The binder covers a patch of Centromere protein V from Thoracicalcarea made of exposed strands and neighbouring loops, where hydrophobic side chains lie among charged ones. It is an antibody Fv, and residues are numbered sequentially along each chain shown.

Target: MRLRIVLRLDAEGKRKHKGGCDCGQVRYEVIAPTQVTAIECSCESCSKRQARYFPVPADQFRLVQGHGHLSTFGAGTARHSFCSTCGVQSFFIPAGGDNDVVGVMPHCLDPGTMKKVKTERRDASKSPPPSRAR

Starting design: VH: QVQLKQSGPGLVQPSQSLSITCTVSGFSLTSYRVHWVRQSPGKGLEWLGVIRLSGSTSYNTPFTSRLSINKDNSKSQVFFKMNSLQSNDTAIYYCARLPPGVFWSLDYWGQGTLVTVSA VL: DILLTQSPVILSVSPGERVSFSCRASQSVDESLHWYQQRTNGSPRLLIKYASILESGIPSRFSGSGSGTDFTLSINSVESEDIADYYCQQHDFYSATFGAGTKLELK

The two are predicted to dock like this:
Amino acid sequence: MRLRIVLRLDAEGKRKHKGGCDCGQVRYEVIAPTQVTAIECSCESCSKRQARYFPVPADQFRLVQGHGHLSTFGAGTARHSFCSTCGVQSFFIPAGGDNDVVGVMPHCLDPGTMKKVKTERRDASKSPPPSRAR
Amino acid sequence: QVQLKQSGPGLVQPSQSLSITCTVSGFSLTSYRVHWVRQSPGKGLEWLGVIRLSGSTSYNTPFTSRLSINKDNSKSQVFFKMNSLQSNDTAIYYCARLPPGVFWSLDYWGQGTLVTVSA
Amino acid sequence: DILLTQSPVILSVSPGERVSFSCRASQSVDESLHWYQQRTNGSPRLLIKYASILESGIPSRFSGSGSGTDFTLSINSVESEDIADYYCQQHDFYSATFGAGTKLELK
């Protein structure tokens, strides 16, 4: 990591976190604080995935390896991705107005860098549903 | 069919402003980000900035003071404006699409707008 | 900024030959490297994303390999329509940069 980036992270109270799927084929890095608020949405689609994630600006997320090992499912502006080998969804692109955002699953982060994850439940009436066939 | 059509070429005098309209079809600006890249003999391909689904923007550091990108989702148009042009701003300017779920791979590009800044 | 060095500046080949384009990054970019083709008077065209993934609609004679700092674009049997400039592009946190390009020409 370049010195300019390191100095920027220190000034912003942020750290590089590593994470990925269960089998190790999908790996990523994310720049975020050491304490984050994760979103748990009650909508039907999110409930089926037991989704709990925190949003990160896309320019603070890097998929290190595994681009060829992702299975994807698109719903409206949301884009879900899963390791094609182990099935774990370690990140996704959430729907909604923040279009340059990656949803990161905190339980898929390597231990040692994230200090606290606070969970906020999101009312389904406030979250746009994924696209569905009619 | 995906298409990005840019407004025509420009001869611009020094210190004047450049305006380019990128009209898109075959996709929605509510689903795809649009980047701007220019190509000049001196610096080659150079990333300028991005406008996101929400309308938020990020600009390459040398351009932050003189570049403005806006859009109108209902008209499927992205508006590029750069102020205070000088001769080294002579280039072909492109708009390009970035799909969701990928990072910085620009899959469709406009035809380019040649901008010549007179000496 | 991460510097991308493309070599050689010009490749001269005959139709049917295999050709390889080199892109070297000044620092590791992992898999975050893309390849574009630009024909004379044309716009850039995405060929390969994330070092090795062929973009939909690109002929299978194109392939990409590498990770970290050394990357290669290959055409296993050059056709006349492949005469173009070829560019690599990387991204890191917050930014992206392009190489200066390699020109492919026929002998």
């Amino acid at each position: 990591m370049r010195l300019r980036i390191v100095l920027r992270l220190d000034a912003e109270g942020k750290r590089k976190h590593k994470g990925g799927c269960d089998c190790g084929q999908v790996r990523y890095e994310v720049i975020a604080p050491t304490q984050v608020t994760a979103i748990e949405c009650s909508c039907e689609s999110c409930s089926k995935r037991q989704a709990r994630y925190f949003p990160v600006p896309a320019d603070q997320f890097r998929l290190v390896q595994g681009h060829g090992h992702l299975s994807t499912f698109g719903a409206g502006t949301a884009r879900h991705s899963f390791c094609s080998t182990c099935g774990v969804q370690s990140f996704f692109i959430p729907a909604g107005g923040d279009n340059d955002v990656v949803g990161v699953m905190p339980h898929c982060l390597d231990p040692g860098t994230m200090k606290k994850v606070k969970t906020e439940r999101r009312d389904a009436s406030k979250s746009p549903p994924p696209s569905r066939a009619r | 069919q995906v298409q990005l059509k840019q407004s025509g070429p420009g001869l611009v005098q020094p210190s004047q402003s450049l305006s380019i309209t990128c009209t898109v079809s075959g996709f929605s600006l509510t689903s795809y980000r649009v980047h701007w890249v220019r190509q000049s003999p001196g610096k080659g391909l150079e990333w300028l900035g991005v406008i996101r689904l929400s309308g938020s923007t990020s600009y390459n550091t040398p351009f932050t003071s003189r570049l403005s990108i806006n859009k109108d989702n209902s008209k499927s148009q992205v508006f590029f404006k750069m102020n205070s042009l000088q001769s080294n701003d002579t280039a072909i300017y492109y708009c390009a699409r970035l799909p969701p779920g990928v990072f910085w791979s620009l899959d469709y590009w406009g035809q380019g707008t040649l901008v010549t800044v007179s000496a | 900024d991460i510097l991308l060095t493309q070599s050689p500046v010009i490749l001269s080949v005959s139709p049917g030959e295999r050709v390889s384009f080199s892109c070297r990054a000044s620092q590791s970019v992992d898999e975050s490297l893309h390849w574009y083709q630009q024909r004379t008077n044309g716009s850039p065209r995405l060929l390969i994303k994330y070092a090795s993934i062929l973009e939909s609609g690109i002929p299978s004679r194109f392939s990409g390999s590498g990770s970290g700092t050394d990357f290669t674009l290959s055409i296993n049997s050059v056709e006349s329509e492949d005469i173009a400039d070829y560019y690599c592009q990387q991204h890191d946190f917050y930014s992206a940069t392009f190489g200066a390009g390699t020109k492919l020409e026929l002998k």

All structures here are computational predictions, and each outcome comes from scoring the predicted interface, not from measurement. Binder residues carry VH or VL, and the rest belong to the target. Each mutant is compared with the reference, the best design up to that point.

## Tryptophan in CDR-L1

What does VL S32W do? The modelled interaction gets far weaker. VL S32 only grazes target R62 and L63, and with tryptophan there the binder cannot be placed reliably. The large ring may lack room against this strand.

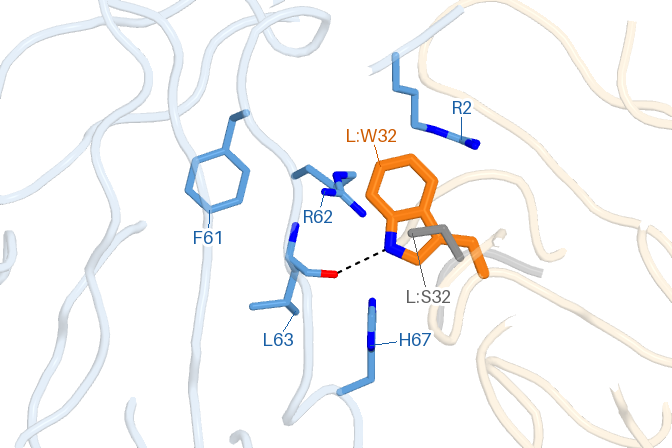
VL S32W near target R62 and L63, with the old side chain gray, the new one orange and the target blue. Dashes in these pictures mark polar contacts in a single prediction; the discussion ignores those that don't recur across predictions.

## Replacements in CDR-H1, L1 and L2

How do VH R33K, VL V29M and VL Y50S fare together? This mutant is far inferior by the score. In the reference, VL Y50 rests against target H67, while VH R33 brushes A58, N99 and D100, and VL V29 brushes R62. The mutant has no dependable binding geometry, so the responsible replacement is unclear.

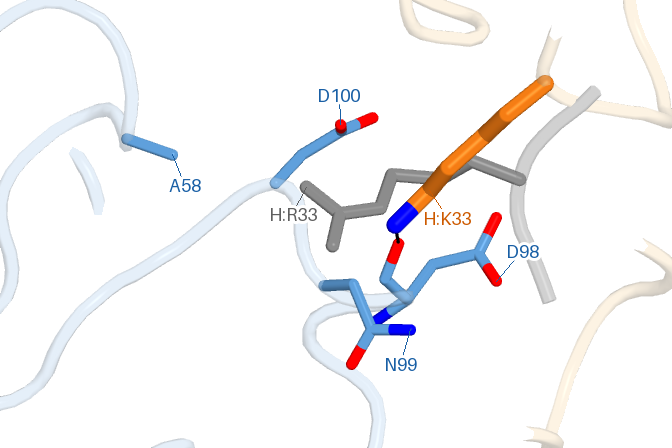
VH R33K beside target A58, N99 and D100.

## Valine, glutamine and serine

What follows from VH S54V, VL S32Q and VL Y50S? The modelled interaction weakens. VL Q32 gains a hydrogen bond to the target L63 backbone and VL S50 gains one to H67, while VH position 54 makes no lasting contact either way. However, VH F103 leaves target F61 and V102 for H67, and VL D92 loses its salt bridge to R62. The new bonds may not repay that rearrangement.

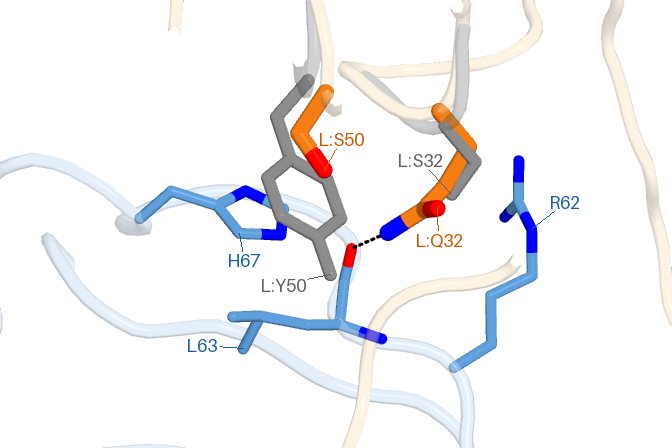
VL S32Q and VL Y50S with target R62, L63 and H67.

## Across the VL loops

What happens with VL E31K, VL Y50I and VL Y94A? By the score, the result is far inferior, and no trustworthy complex emerges. In the reference, VL E31 hydrogen-bonds to the target G66 backbone, VL Y50 meets H67, and VL Y94 lies against R8, I31, D59 and Q60. Reversing a charge while removing two rings probably disturbs too much of this surface.

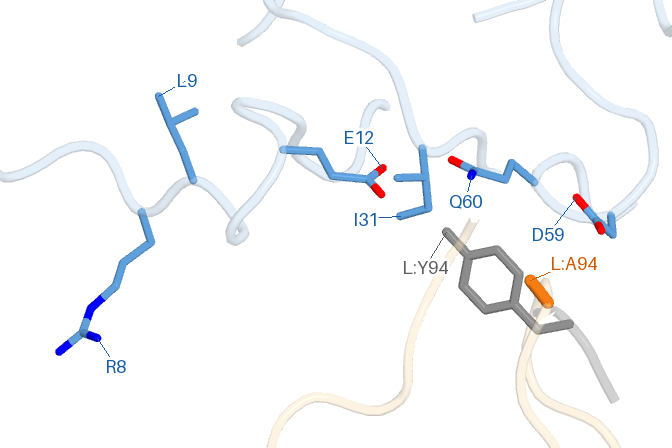
VL Y94A among target R8, I31, D59 and Q60.

## Leucine in CDR-L3

How does VL F93L fare alone? It makes the modelled interaction far weaker. VL F93 nestles among target E29, I31, Q60, F61 and R62, and with leucine the binder's placement becomes uncertain. Leucine is also hydrophobic, so the site appears to need the breadth of an aromatic ring.

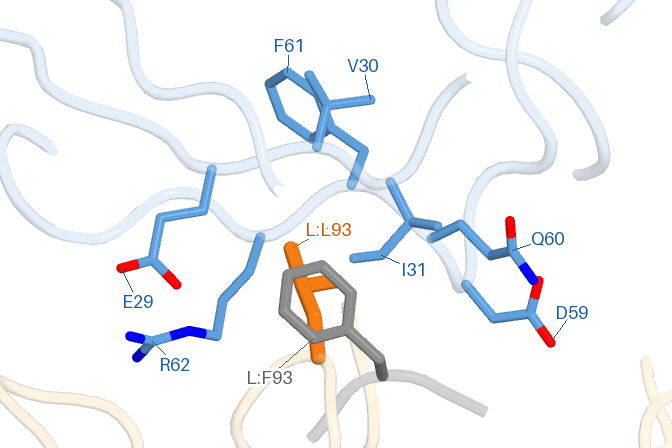
VL F93L among target E29, I31, Q60, F61 and R62.

## A lysine and two tyrosines

What about VH R33K, VL F93Y and VL S95Y? The score is essentially unchanged, and the starting design remains the reference. VL Y93 keeps a ring in place and hydrogen-bonds to target E29. VH K33 forms a salt bridge with D100, and VL Y95 only skims R2 and R4. The contacts do not explain why these additions bring no gain.

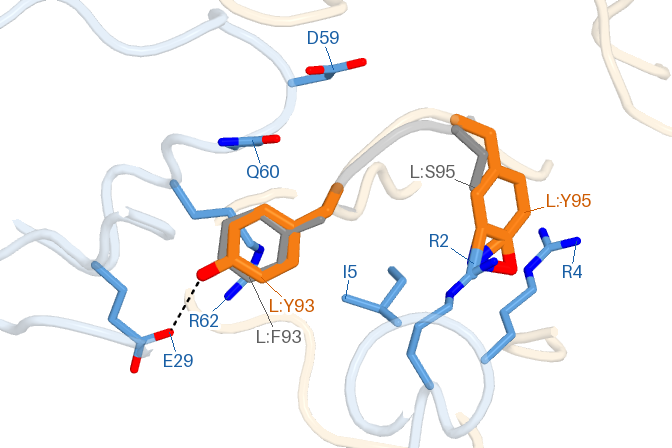
VL F93Y and VL S95Y with target R2, R4, E29 and R62.

## Serine in CDR-H2

What comes of VH L53S? The mutant is superior by the score and becomes the reference. Leucine leaned on target N99, whereas serine hydrogen-bonds to D100 through both side chain and backbone. A small polar residue seems to suit this acidic loop. Elsewhere, VH V102 settles against target F61, L63 and F91, while VH F103 leaves F61 and VL D92 loses its salt bridge to R62.

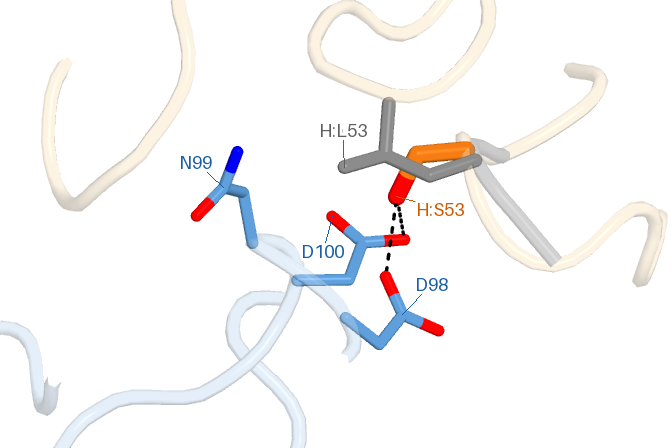
VH L53S near target D98, N99 and D100, with the old binder laid onto the new pose.

## Lysine, threonine and phenylalanine

How does the reference respond to VL E31K, VL Y50T and VL Y94F? Its modelled interaction becomes much weaker, with no credible placement. VL E31 had been hydrogen-bonding to target V64, G66 and H67, with VL Y50 against H67 and VL Y94 against I31. Both mutants carrying VL E31K fare badly, which casts suspicion on the charge reversal, but both also replace the same tyrosines.

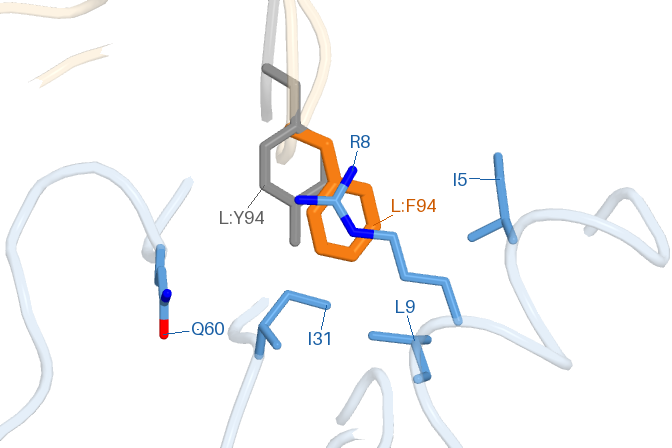
VL Y94F near target I5, R8, I31 and Q60.

## Arginine, leucine and isoleucine

What do VH S31R, VH P100L and VL S32I bring? The modelled interaction gets stronger, and all three are carried forward. Both VH positions formerly just grazed target N99. Now VH R31 in CDR-H1 forms a salt bridge with D98, and VH L100 in CDR-H3 presses against N99. VL I32 trades serine's hydrogen bond to R62 for packing against R62 and V64. Charge pairing and fuller packing plausibly both help, though neither is tested alone.

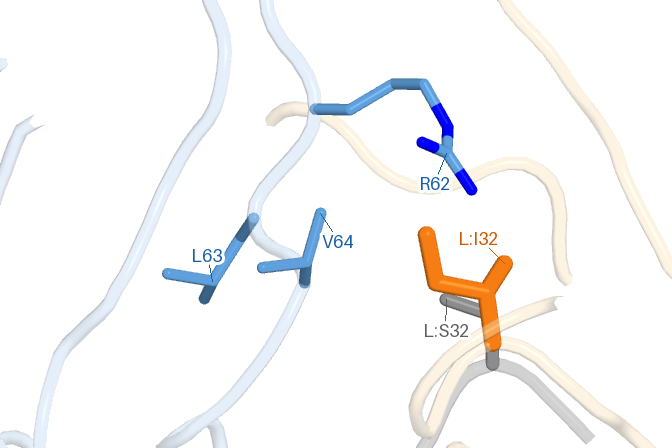
VL S32I against target R62, L63 and V64.

## Replacements in CDR-H1, H2 and L3

Where do VH T30A, VH S53F and VL F93V lead? They give a far inferior design by the score, with no reliable complex. VH T30 had no stable contact, so the likelier causes are the loss of the VH S53 hydrogen bond to target D100 and of the VL F93 ring beside I31 and F61.

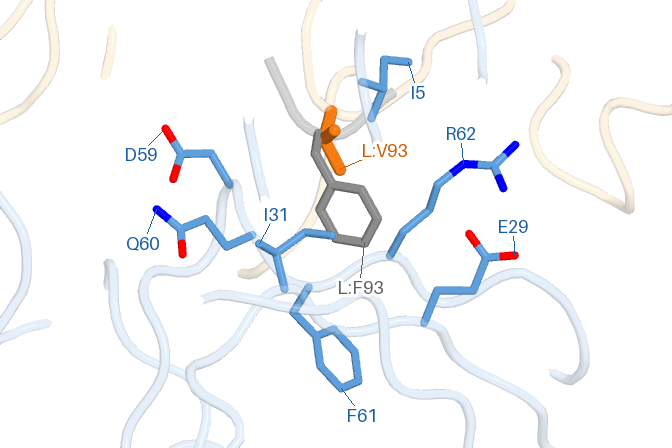
VL F93V among target E29, I31, F61 and R62.

## Leucine, glutamate and methionine

What is the effect of VH F103L, VL D30E and VL Y50M? This combination is superior by the score and becomes the reference. VL M50 keeps tyrosine's contact with target H67 and also reaches L63 and V64, perhaps because a flexible chain follows the strand more closely. VH L103 still meets H67. VL E30 loses aspartate's salt bridge to R62 and stays near the like-charged E29, while VH R33 and VH L98 gain hydrogen bonds to N99. The credit belongs to the set.

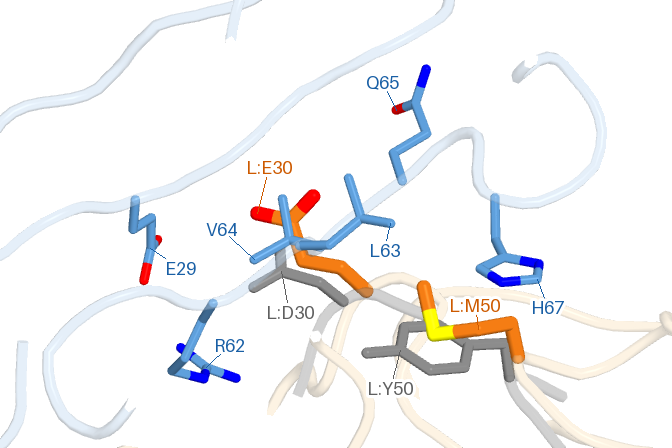
VL Y50M and VL D30E with target E29, R62, L63, V64 and H67.

## Two arginines and a ring

How do VH R33L, VH R52G and VL F93T compare? The modelled interaction is far weaker, and the binder's position is unresolved. In the reference, both arginines form salt bridges with target D59, and VH R33 also pairs with D100. These charges vanish along with the VL F93 ring that lay against I31 and F61, and either loss could matter.

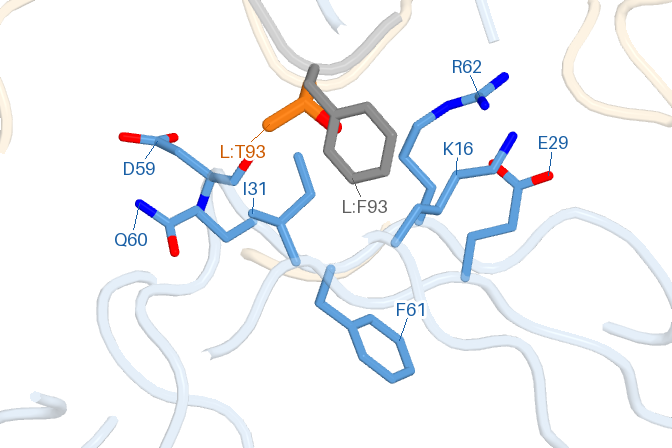
VL F93T near target E29, I31, F61 and R62, with the mutant laid onto the earlier design's pose.

## Serine, glutamate and phenylalanine

What results from VH R31S, VH L98E and VH L100F? By the score, the mutant is far inferior. VH S31 gives up the salt bridge to target D98, and VH E98 lacks the backbone hydrogen bond that leucine made to N99. VH F100 keeps contact with R79 but not D98. Removing a positive charge and adding a negative one probably suits this acidic loop poorly.

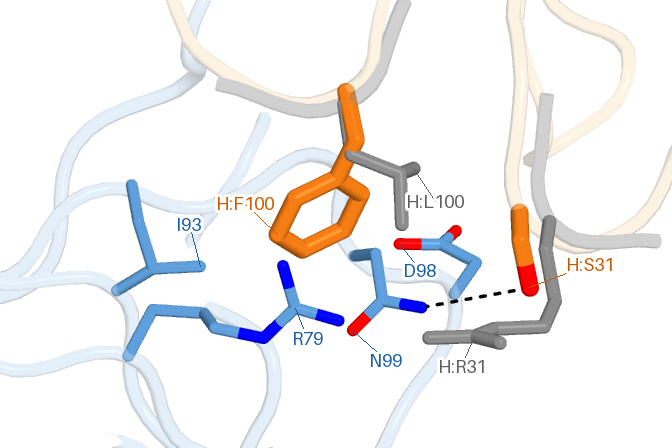
VH L100F and VH R31S with target R79, I93, D98 and N99.

## Across the VH loops

What if the replacements are VH R33G, VH S53E and VH L98G? The modelled interaction weakens greatly, leaving no convincing arrangement. Glycine cannot supply the salt bridges of VH R33 to target D59 and D100, and VH E53 puts an acid where serine bonded to D100. VH L98 bonded to N99 through its backbone, which glycine may make too flexible.

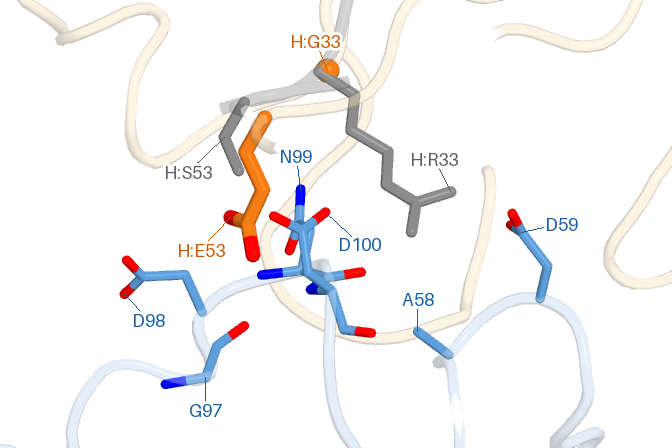
VH R33G and VH S53E near target D59, N99 and D100, with the mutant laid onto the earlier design's pose.

## Serine and branched side chains

How do VH R31S, VH L100V and VH V102I turn out? The mutant is inferior by the score, so the reference stands. VH I102 touches target F61, L63 and F91 as valine did, and VH V100 keeps R79 while shifting from D98 to N99. VH S31 gains a backbone hydrogen bond to N99 but forfeits the salt bridge to D98, and VH L98 and VH P99 lose their backbone bonds to N99. A looser hold on this loop is the likely cost.

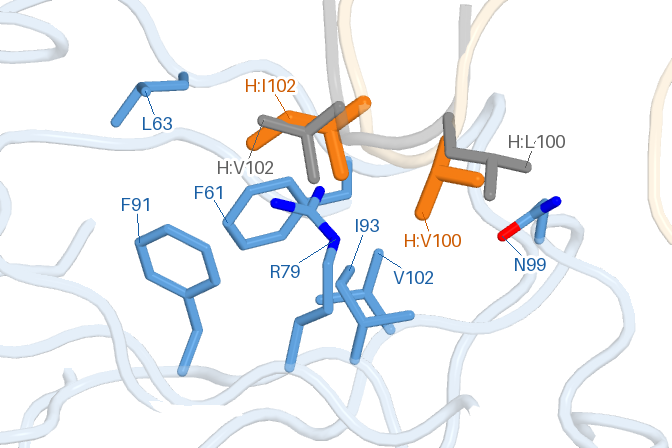
VH V102I and VH L100V with target F61, L63, R79, F91 and N99.

## The resulting design

The best design overall is far superior to the start by the score, and its interface is predicted with confidence. It carries VH S31R, VH L53S, VH P100L, VH F103L, VL D30E, VL S32I and VL Y50M.

Final design: VH: QVQLKQSGPGLVQPSQSLSITCTVSGFSLTRYRVHWVRQSPGKGLEWLGVIRSSGSTSYNTPFTSRLSINKDNSKSQVFFKMNSLQSNDTAIYYCARLPLGVLWSLDYWGQGTLVTVSA VL: DILLTQSPVILSVSPGERVSFSCRASQSVEEILHWYQQRTNGSPRLLIKMASILESGIPSRFSGSGSGTDFTLSINSVESEDIADYYCQQHDFYSATFGAGTKLELK

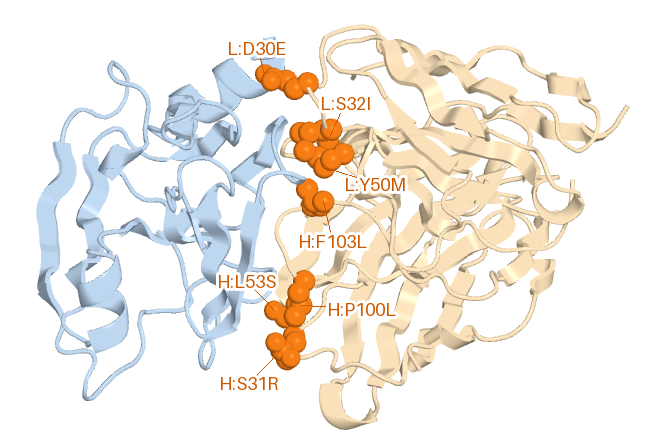
The whole final complex, with the target pale blue, the binder pale orange and side chains that differ from the start as orange spheres.

What does this target want from a binder? Facing target D59, D98 and D100, the predictions favor positive charges at VH 31, VH 33 and VH 52, and a small hydrogen-bonding side chain at VH 53, the only gain traced to a single replacement. In CDR-H3, they favor backbone hydrogen bonds to target N99, leucine at VH 100, and an aliphatic residue at VH 102 against target F61, L63 and F91.

Along target Q60 to H67, they favor an aromatic ring at VL 93 and, on evidence from combined replacements, glutamate at VL 31 and medium-sized hydrophobic residues at VL 32 and VL 50. They disfavor tryptophan at VL 32 and the loss of the VL 93 ring. Less certainly, they also disfavor lysine at VL 31, removing the VH positive charges, and adding acids near target D98 to D100.